Changing a nanobody against a Duganella ArsR family regulator

The target is an ArsR family transcriptional regulator from Duganella.

Target sequence: MKTLTTITTCDEDQFIQYSRRVARLIDQGSELPEESHIMFGDPADLLKLLRADNRALFSAIKDHPGSVSDIAEHLQRQPNAVQRDINELERFGIVAIEKRLIPDHGYVEEVHLTAKRFKLEADLI

Starting nanobody, numbered sequentially along the chain: QVQLQESGGGLVQAGGSLRLSCAASGNISSLSIMGWYRQAPGKEREFVAAIRVDGRTTYADSVKGRFTISRDNAKNTVYLQMNSLKPEDTAVYYCASIQYGYWGQGTQVTVSS

All structures and outcomes here are computed predictions, and none has been tested by experiment.

1. Is the Arg56Thr mutant predicted to enhance binding to the target? Yes, it is predicted to enhance it. Both side chains at this CDR2 position rest against the target's Gly41. With the shorter, uncharged threonine, the binder's Asp54 gains a hydrogen bond to the backbone of target Asp42 and contact with Asp45, while the binder's Arg52 reaches target Met39. The gain may therefore come from the surrounding loop settling closer. This mutant becomes the template, the best design so far, on which further changes are made and judged.

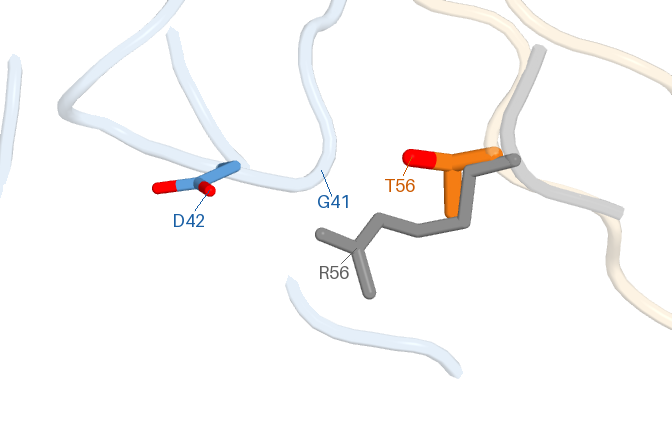
Arg56Thr is shown beside target Gly41 and Asp42, with the old side chain gray, the new one orange and target residues blue. Only one of the repeated predictions is pictured each time, with dashes for its possible hydrogen bonds; the text follows the consensus of the predictions, so the two can differ.

2. Does Val53Pro tend to improve or spoil predicted binding? It tends to spoil it, and badly. In the template, this CDR2 valine lies against the target's hydrophobic Ile38, Phe40 and Phe92. Proline restricts the backbone and lacks an amide hydrogen, which might disturb the loop in this sequence, but the mutant yields no reliable bound structure against which to check that idea. The template is kept.

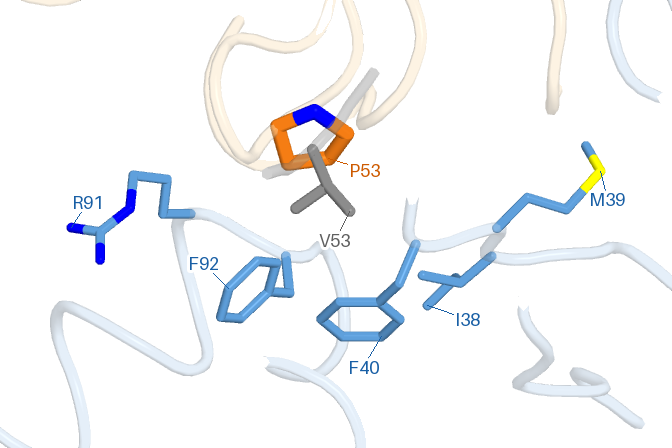
Val53Pro is shown with target Ile38, Met39, Phe40, Arg91 and Phe92.

3. Do Arg52Leu, Thr58Ile and Gln99Asn together reduce the binder's predicted affinity? No, it seems to increase. In CDR2, Leu52 gives up arginine's hydrogen bonds to the backbone of target Cys10 and Phe40, and its contact with Met39, but stays against Phe15. Ile58 meets target Glu12, Phe15 and Ile16, as threonine does. In CDR3, Asn99 preserves the hydrogen bond to the backbone of target His37. The binder's Val53 also gains a backbone hydrogen bond with target Met39, and its Ile98 reaches Phe15. A more hydrophobic surround plausibly suits that aromatic ring, though no change can be credited alone. All three enter the template.

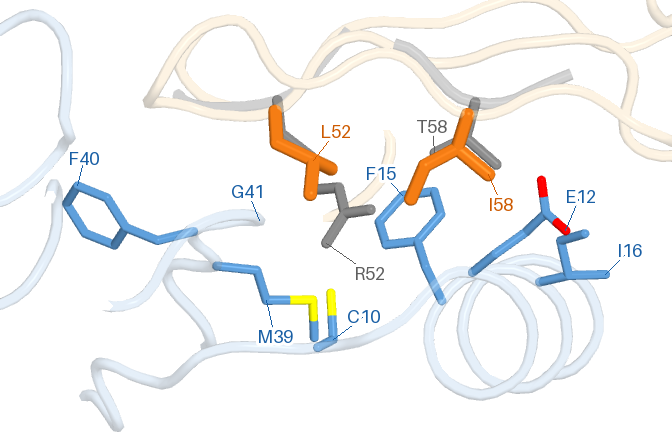
Arg52Leu and Thr58Ile are shown with target residues including Cys10, Phe15, Ile16 and Phe40.

4. Is the mutant with Val53Pro, Tyr100Trp and Gly101Tyr predicted to enhance binding? Yes, the model favors it. In CDR3, Trp100 keeps the contact with target Lys2 and extends to Thr114. Tyr101 lies against target Val22, Leu32 and Pro33, a nonpolar patch that glycine leaves largely uncovered. Pro53 retains target Phe40 and Phe92 but loses Ile38 and the backbone bond to Met39, while the binder's Leu52 gains Phe40. The added CDR3 surface may explain the benefit, and proline is evidently tolerated in this setting, whether or not it helps. All three changes are carried forward.

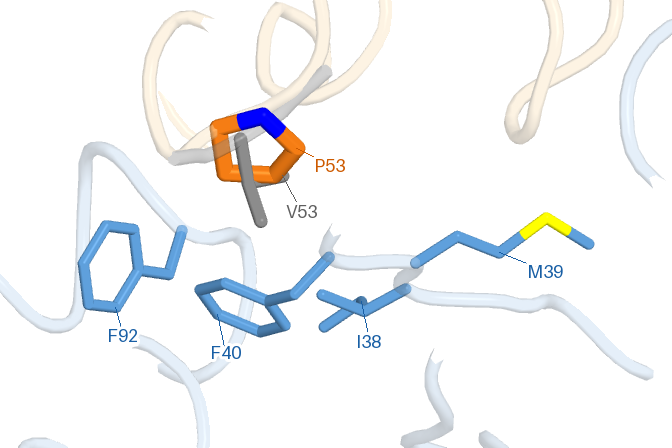
Val53Pro is shown with target Ile38, Met39, Phe40 and Phe92.

5. Does Ile28Arg tend to improve or spoil predicted binding? It seems to do neither. This CDR1 position touches the target's Glu90, so a positive charge looks attractive, but arginine only leans against the glutamate, as isoleucine does, and forms no salt bridge. A new contact between the binder's Ile33 and target Ile38 brings no clear benefit. The template keeps Ile28.

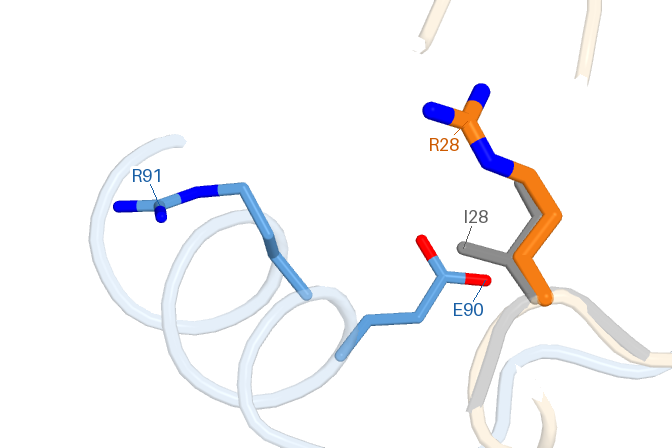
Ile28Arg is shown beside target Glu90 and Arg91.

6. Do Ala50Tyr, Ile58Phe and Asn99Ser reduce predicted affinity? Yes, it seems to fall sharply. Tyr50 still touches target Phe15, while Phe58 trades Ile16 for Cys10 and Asp11. Ser99 keeps the hydrogen bond to target His37 but loses the one that the template's Asn99 backbone makes to Ser36. Two new rings in CDR2 may crowd Phe15, though the loss in CDR3 could also matter. The template stands.

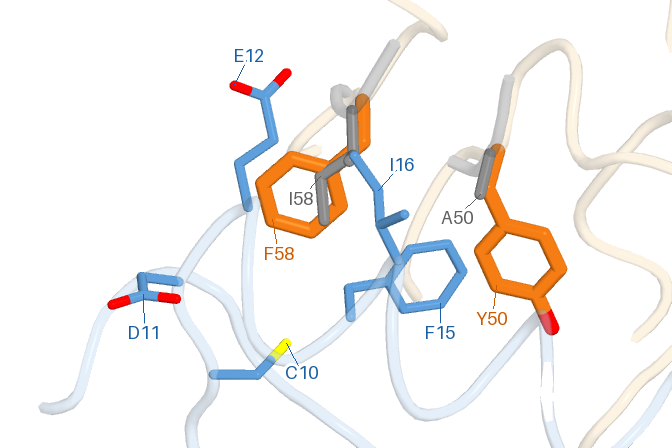
Ile58Phe and Ala50Tyr are shown with target Cys10, Asp11, Glu12, Phe15 and Ile16.

7. Is the mutant with Asp54Glu, Trp100Tyr and Tyr101Leu predicted to enhance binding? No, it is predicted to reduce it greatly. Glu54 keeps the hydrogen bond to the backbone of target Gly41 but loses the one to Asp42, along with close contact with Phe40, and its charge remains near Asp45. Tyr100 makes no lasting contact where tryptophan reaches target Lys2 and Thr114. Leu101 covers the same residues as tyrosine, so the losses at 54 and 100 seem the likelier causes. None is retained.

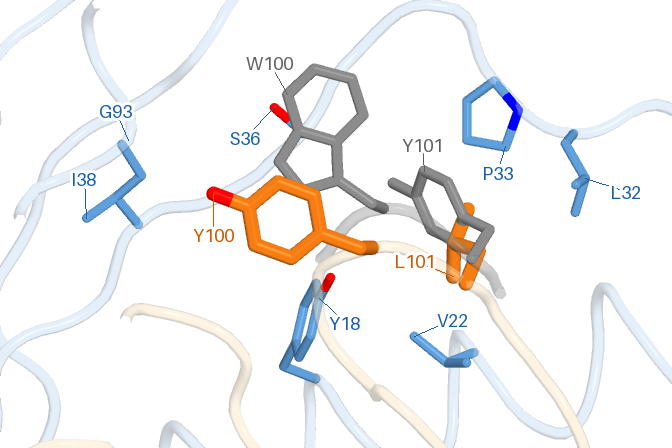
Tyr101Leu and Trp100Tyr are shown with target residues including Tyr18, Val22, Leu32 and Pro33.

8. Do Ile33Val, Thr56Ile and Ile58His tend to improve or spoil predicted binding? They tend to spoil it. The shorter Val33 in CDR1 keeps target Phe15 but no longer reaches Met39, and the more polar His58 loses target Ile16. Ile56 touches target Gly41 just as threonine does. Thinner hydrophobic cover around Phe15 is a reasonable explanation, and the template stays as it is.

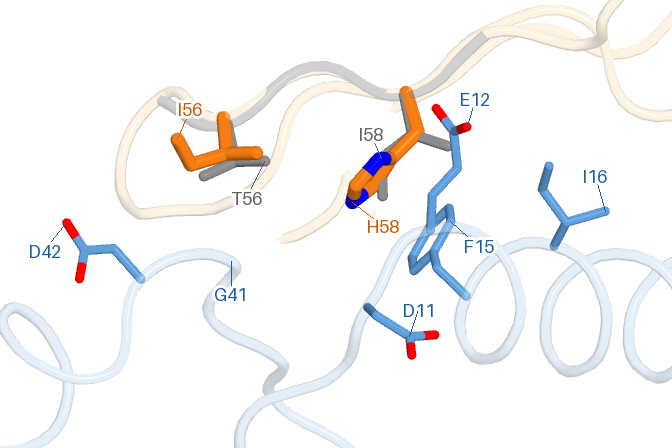
Ile58His and Thr56Ile are shown with target residues including Glu12, Phe15, Ile16 and Gly41.

9. Does Ala50Val reduce predicted affinity? Yes, it seems to decrease. Both residues touch target Phe15, but with valine the binder's Ile28 loses target Glu90 and its Ser29 loses Gly93, although Ile33 gains Ile38. The extra bulk may shift the binder enough to loosen CDR1, which would also fit the poor result with tyrosine here. Ala50 stays.

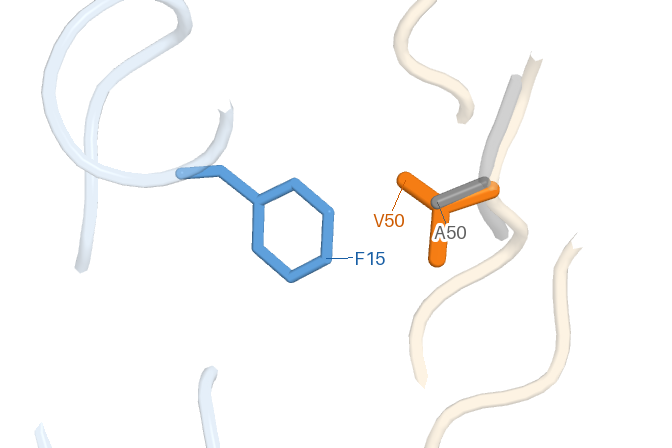
Ala50Val is shown against target Phe15.

10. Is the Ser32Leu mutant predicted to enhance binding? No, predicted binding is much weaker. This CDR1 serine touches target Phe92, and leucine adds Ile38 and Gly93. Its neighbors give ground, however: the binder's Pro53 loses Phe92, Asp54 loses its close contact with Asp45, and Ser29 moves from Ala96 to Thr114. Leucine appears to disturb a fit that suits serine, so the template is unchanged.

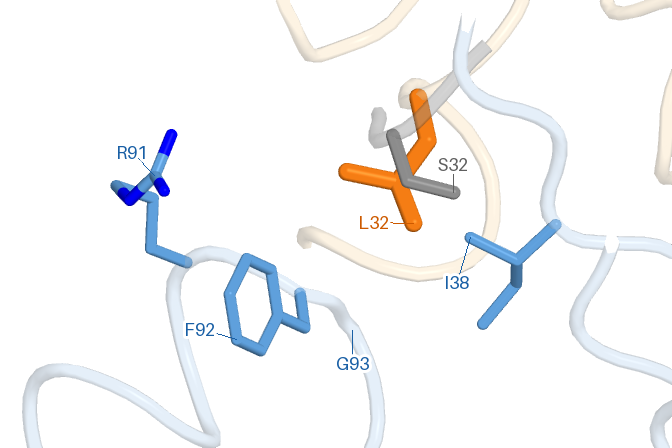
Ser32Leu is shown with target Ile38, Arg91, Phe92 and Gly93.

11. Do Ser32Gly, Leu52Phe and Asn99Asp tend to improve or spoil predicted binding? They tend to spoil it severely. Gly32 loses target Phe92, and the binder's Ile28 and Ser29 lose their contacts too. Phe52 keeps target Phe15 but exchanges Phe40 for Cys10 and Met39. Asp99 only grazes the target strand, without the hydrogen bonds to Ser36 and His37, perhaps because a carboxylate cannot donate one as an amide can. With all three loops affected, the blame cannot be assigned. The template is kept.

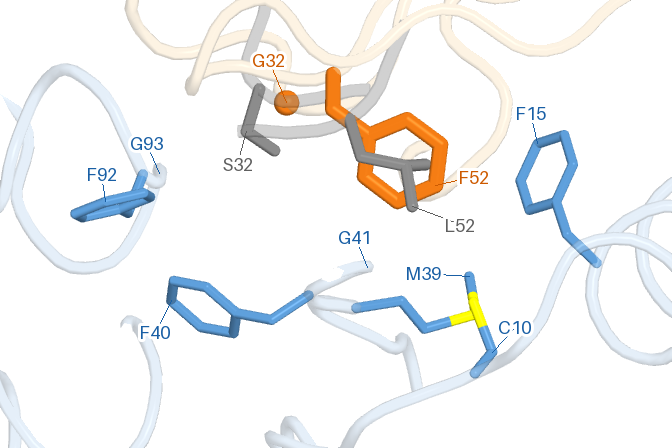
Leu52Phe and Ser32Gly are shown with target residues including Phe15, Met39, Phe40 and Phe92.

12. Do Ser32Tyr, Pro53Val and Asn99Trp reduce predicted affinity? Yes, it seems to drop steeply. Tyr32 spreads over target Glu90, Arg91 and Phe92, while the binder's Ile28 loses Glu90 and Ser29 loses Gly93. Trp99 rests against target His37 without either of Asn99's hydrogen bonds, and the framework's Tyr37 loses its bond to target Ser19. Val53 regains target Ile38 and serves well in earlier templates, so the two large rings are the stronger suspects. Nothing is carried forward.

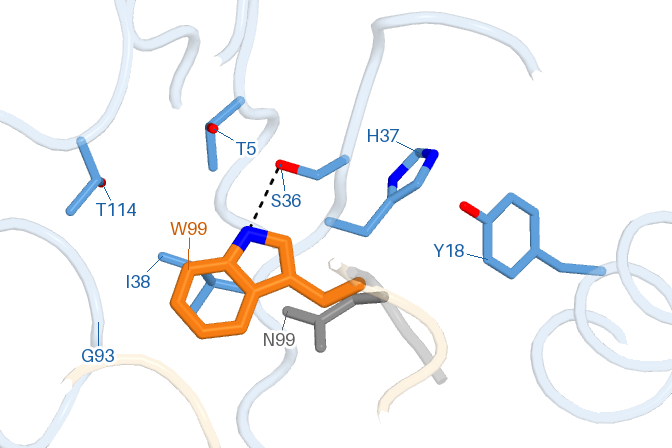
Asn99Trp is shown with target residues including Tyr18, Ser36, His37 and Ile38.

13. Is the Tyr101Phe mutant predicted to enhance binding? No, predicted binding is essentially unaltered. Phenylalanine covers target Val22, Leu32 and Pro33 just as tyrosine does, suggesting that this patch needs nonpolar surface and has little use for the hydroxyl. The template keeps Tyr101.

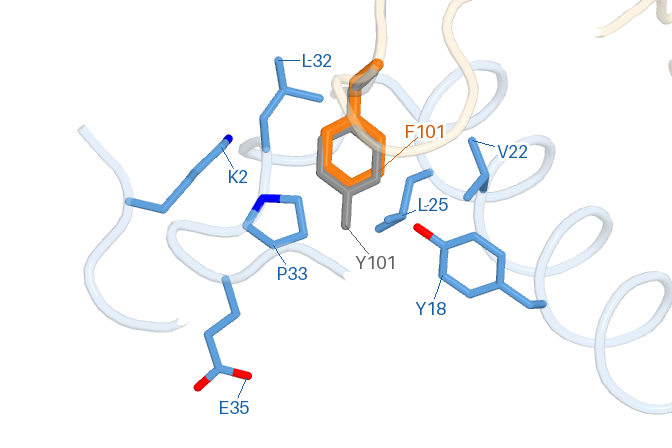
Tyr101Phe is shown with target residues including Val22, Leu25, Leu32 and Pro33.

14. Do Leu31Gln, Ser32Thr and Thr56Leu tend to improve or spoil predicted binding? They tend to spoil it by a wide margin. Position 31 has no stable contact with either side chain. Thr32 loses target Phe92, the binder's Ile28 and Ser29 come away from the target, and Leu56 only brushes target Gly41. The release of CDR1 fits a particular need for serine at 32, though the other changes may contribute. The template stands.

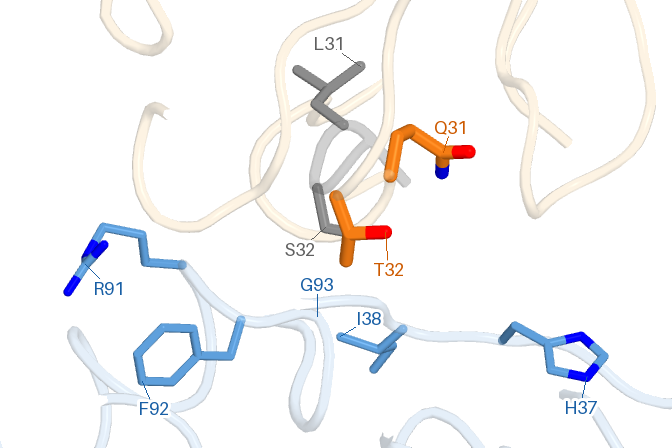
Ser32Thr and Leu31Gln are shown with target His37, Ile38, Arg91, Phe92 and Gly93.

15. Do Ile28Leu, Leu31Tyr and Ala50Val reduce predicted affinity? Yes, it seems to decrease. Leu28 still touches target Glu90, and Tyr31, like leucine, finds no lasting partner. Val50 remains against target Phe15, but the binder's Ile58 loses Ile16. Since Ala50Val is unfavorable alone, it may account for this result too. The template is unchanged.

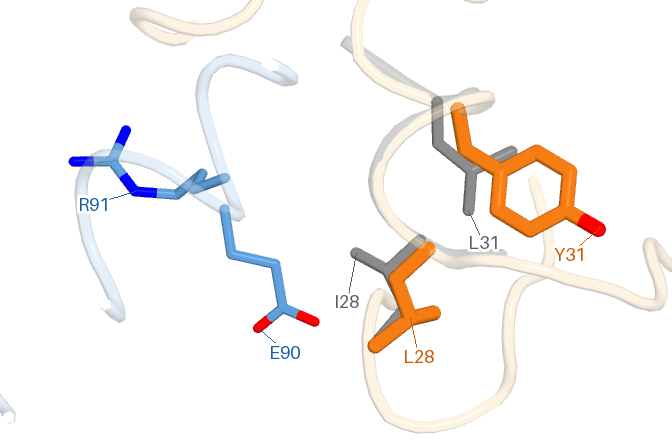
Ile28Leu and Leu31Tyr are shown near target Glu90 and Arg91.

16. Is the mutant with Asn27Gln, Ser29Tyr and Ala50Thr predicted to enhance binding? No, it is predicted to reduce it. Neither residue at 27 holds a contact. Tyr29 loses serine's place against target Gly93 and Ala96, and the binder's Ile28 and Ser32 also disengage, although Leu31 reaches target Thr114. Thr50 touches target Phe15 but is branched like valine. Added bulk at either 29 or 50 could displace CDR1. None of the changes is kept.

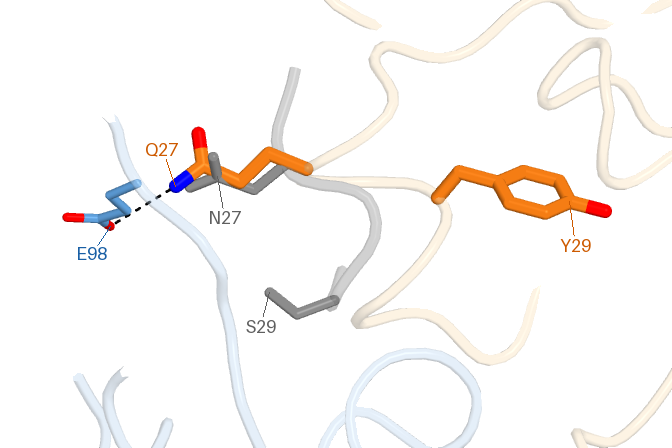
Ser29Tyr and Asn27Gln are shown with target Glu98, the old binder being laid onto the new pose.

17. Do Ser29Arg, Leu31Tyr and Pro53Ser tend to improve or spoil predicted binding? They tend to spoil it. Arg29 leaves target Gly93, keeps Ala96, reaches Thr114 and forms a salt bridge with Glu98, while Tyr31 holds no contact. Ser53 hydrogen bonds to the backbone of target Met39 but gives up Phe40 and Phe92, and the binder's Leu52 loses Phe40 as well. The new polar contacts apparently do not repay the lost hydrophobic ones, and the template stays.

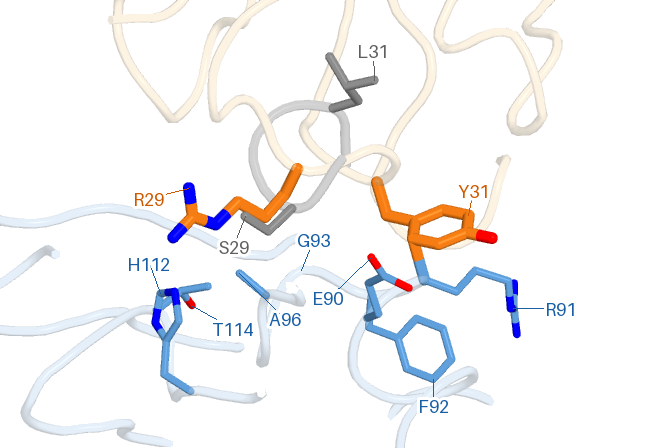
Ser29Arg and Leu31Tyr are shown with target residues including Gly93, Ala96 and Thr114.

The best design overall is mutant 4, which carries Arg52Leu, Val53Pro, Arg56Thr, Thr58Ile, Gln99Asn, Tyr100Trp and Gly101Tyr. It is predicted to bind far better than the starting nanobody, with a confidently modelled interface.

Final sequence: QVQLQESGGGLVQAGGSLRLSCAASGNISSLSIMGWYRQAPGKEREFVAAILPDGTTIYADSVKGRFTISRDNAKNTVYLQMNSLKPEDTAVYYCASINWYYWGQGTQVTVSS

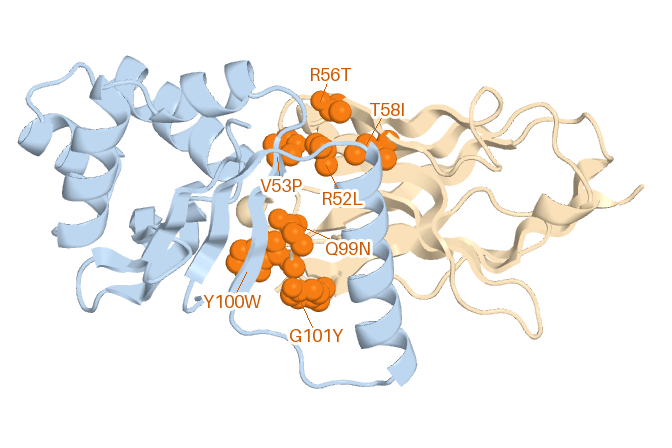
The whole final complex is shown with the target pale blue, the binder pale orange and the side chains that differ from the start as orange spheres.

Against this target, the predictions favor moderately sized hydrophobic side chains around its Phe15, supplied by the binder's Ile33, Leu52, Ile58 and Ile98, with a small alanine at 50. They favor a nonpolar residue at 53 against target Phe40 and Phe92, though proline works only in some settings. Asp54 and Thr56 suit the target's Gly41 loop, and Asn99 suits the strand at Ser36 and His37. Trp100 reaches target Lys2 and Thr114, and either tyrosine or phenylalanine at 101 covers Val22, Leu32 and Pro33. The untested framework contacts remain, including Tyr37 with target Ser19, Phe47 with Ile16, and salt bridges from Arg45 to target Asp27 and Lys64 to target Glu12.

The predictions argue most directly against enlarging the binder's Ala50 or Ser32. Less certainly, because these changes come in combinations, they discourage any other replacement of Ser32, bulk at 29, rings at 52 or 58, and losing the hydrogen bonds at 54 and 99. They give little reward for a new charge or contact that costs the neighboring residues their fit.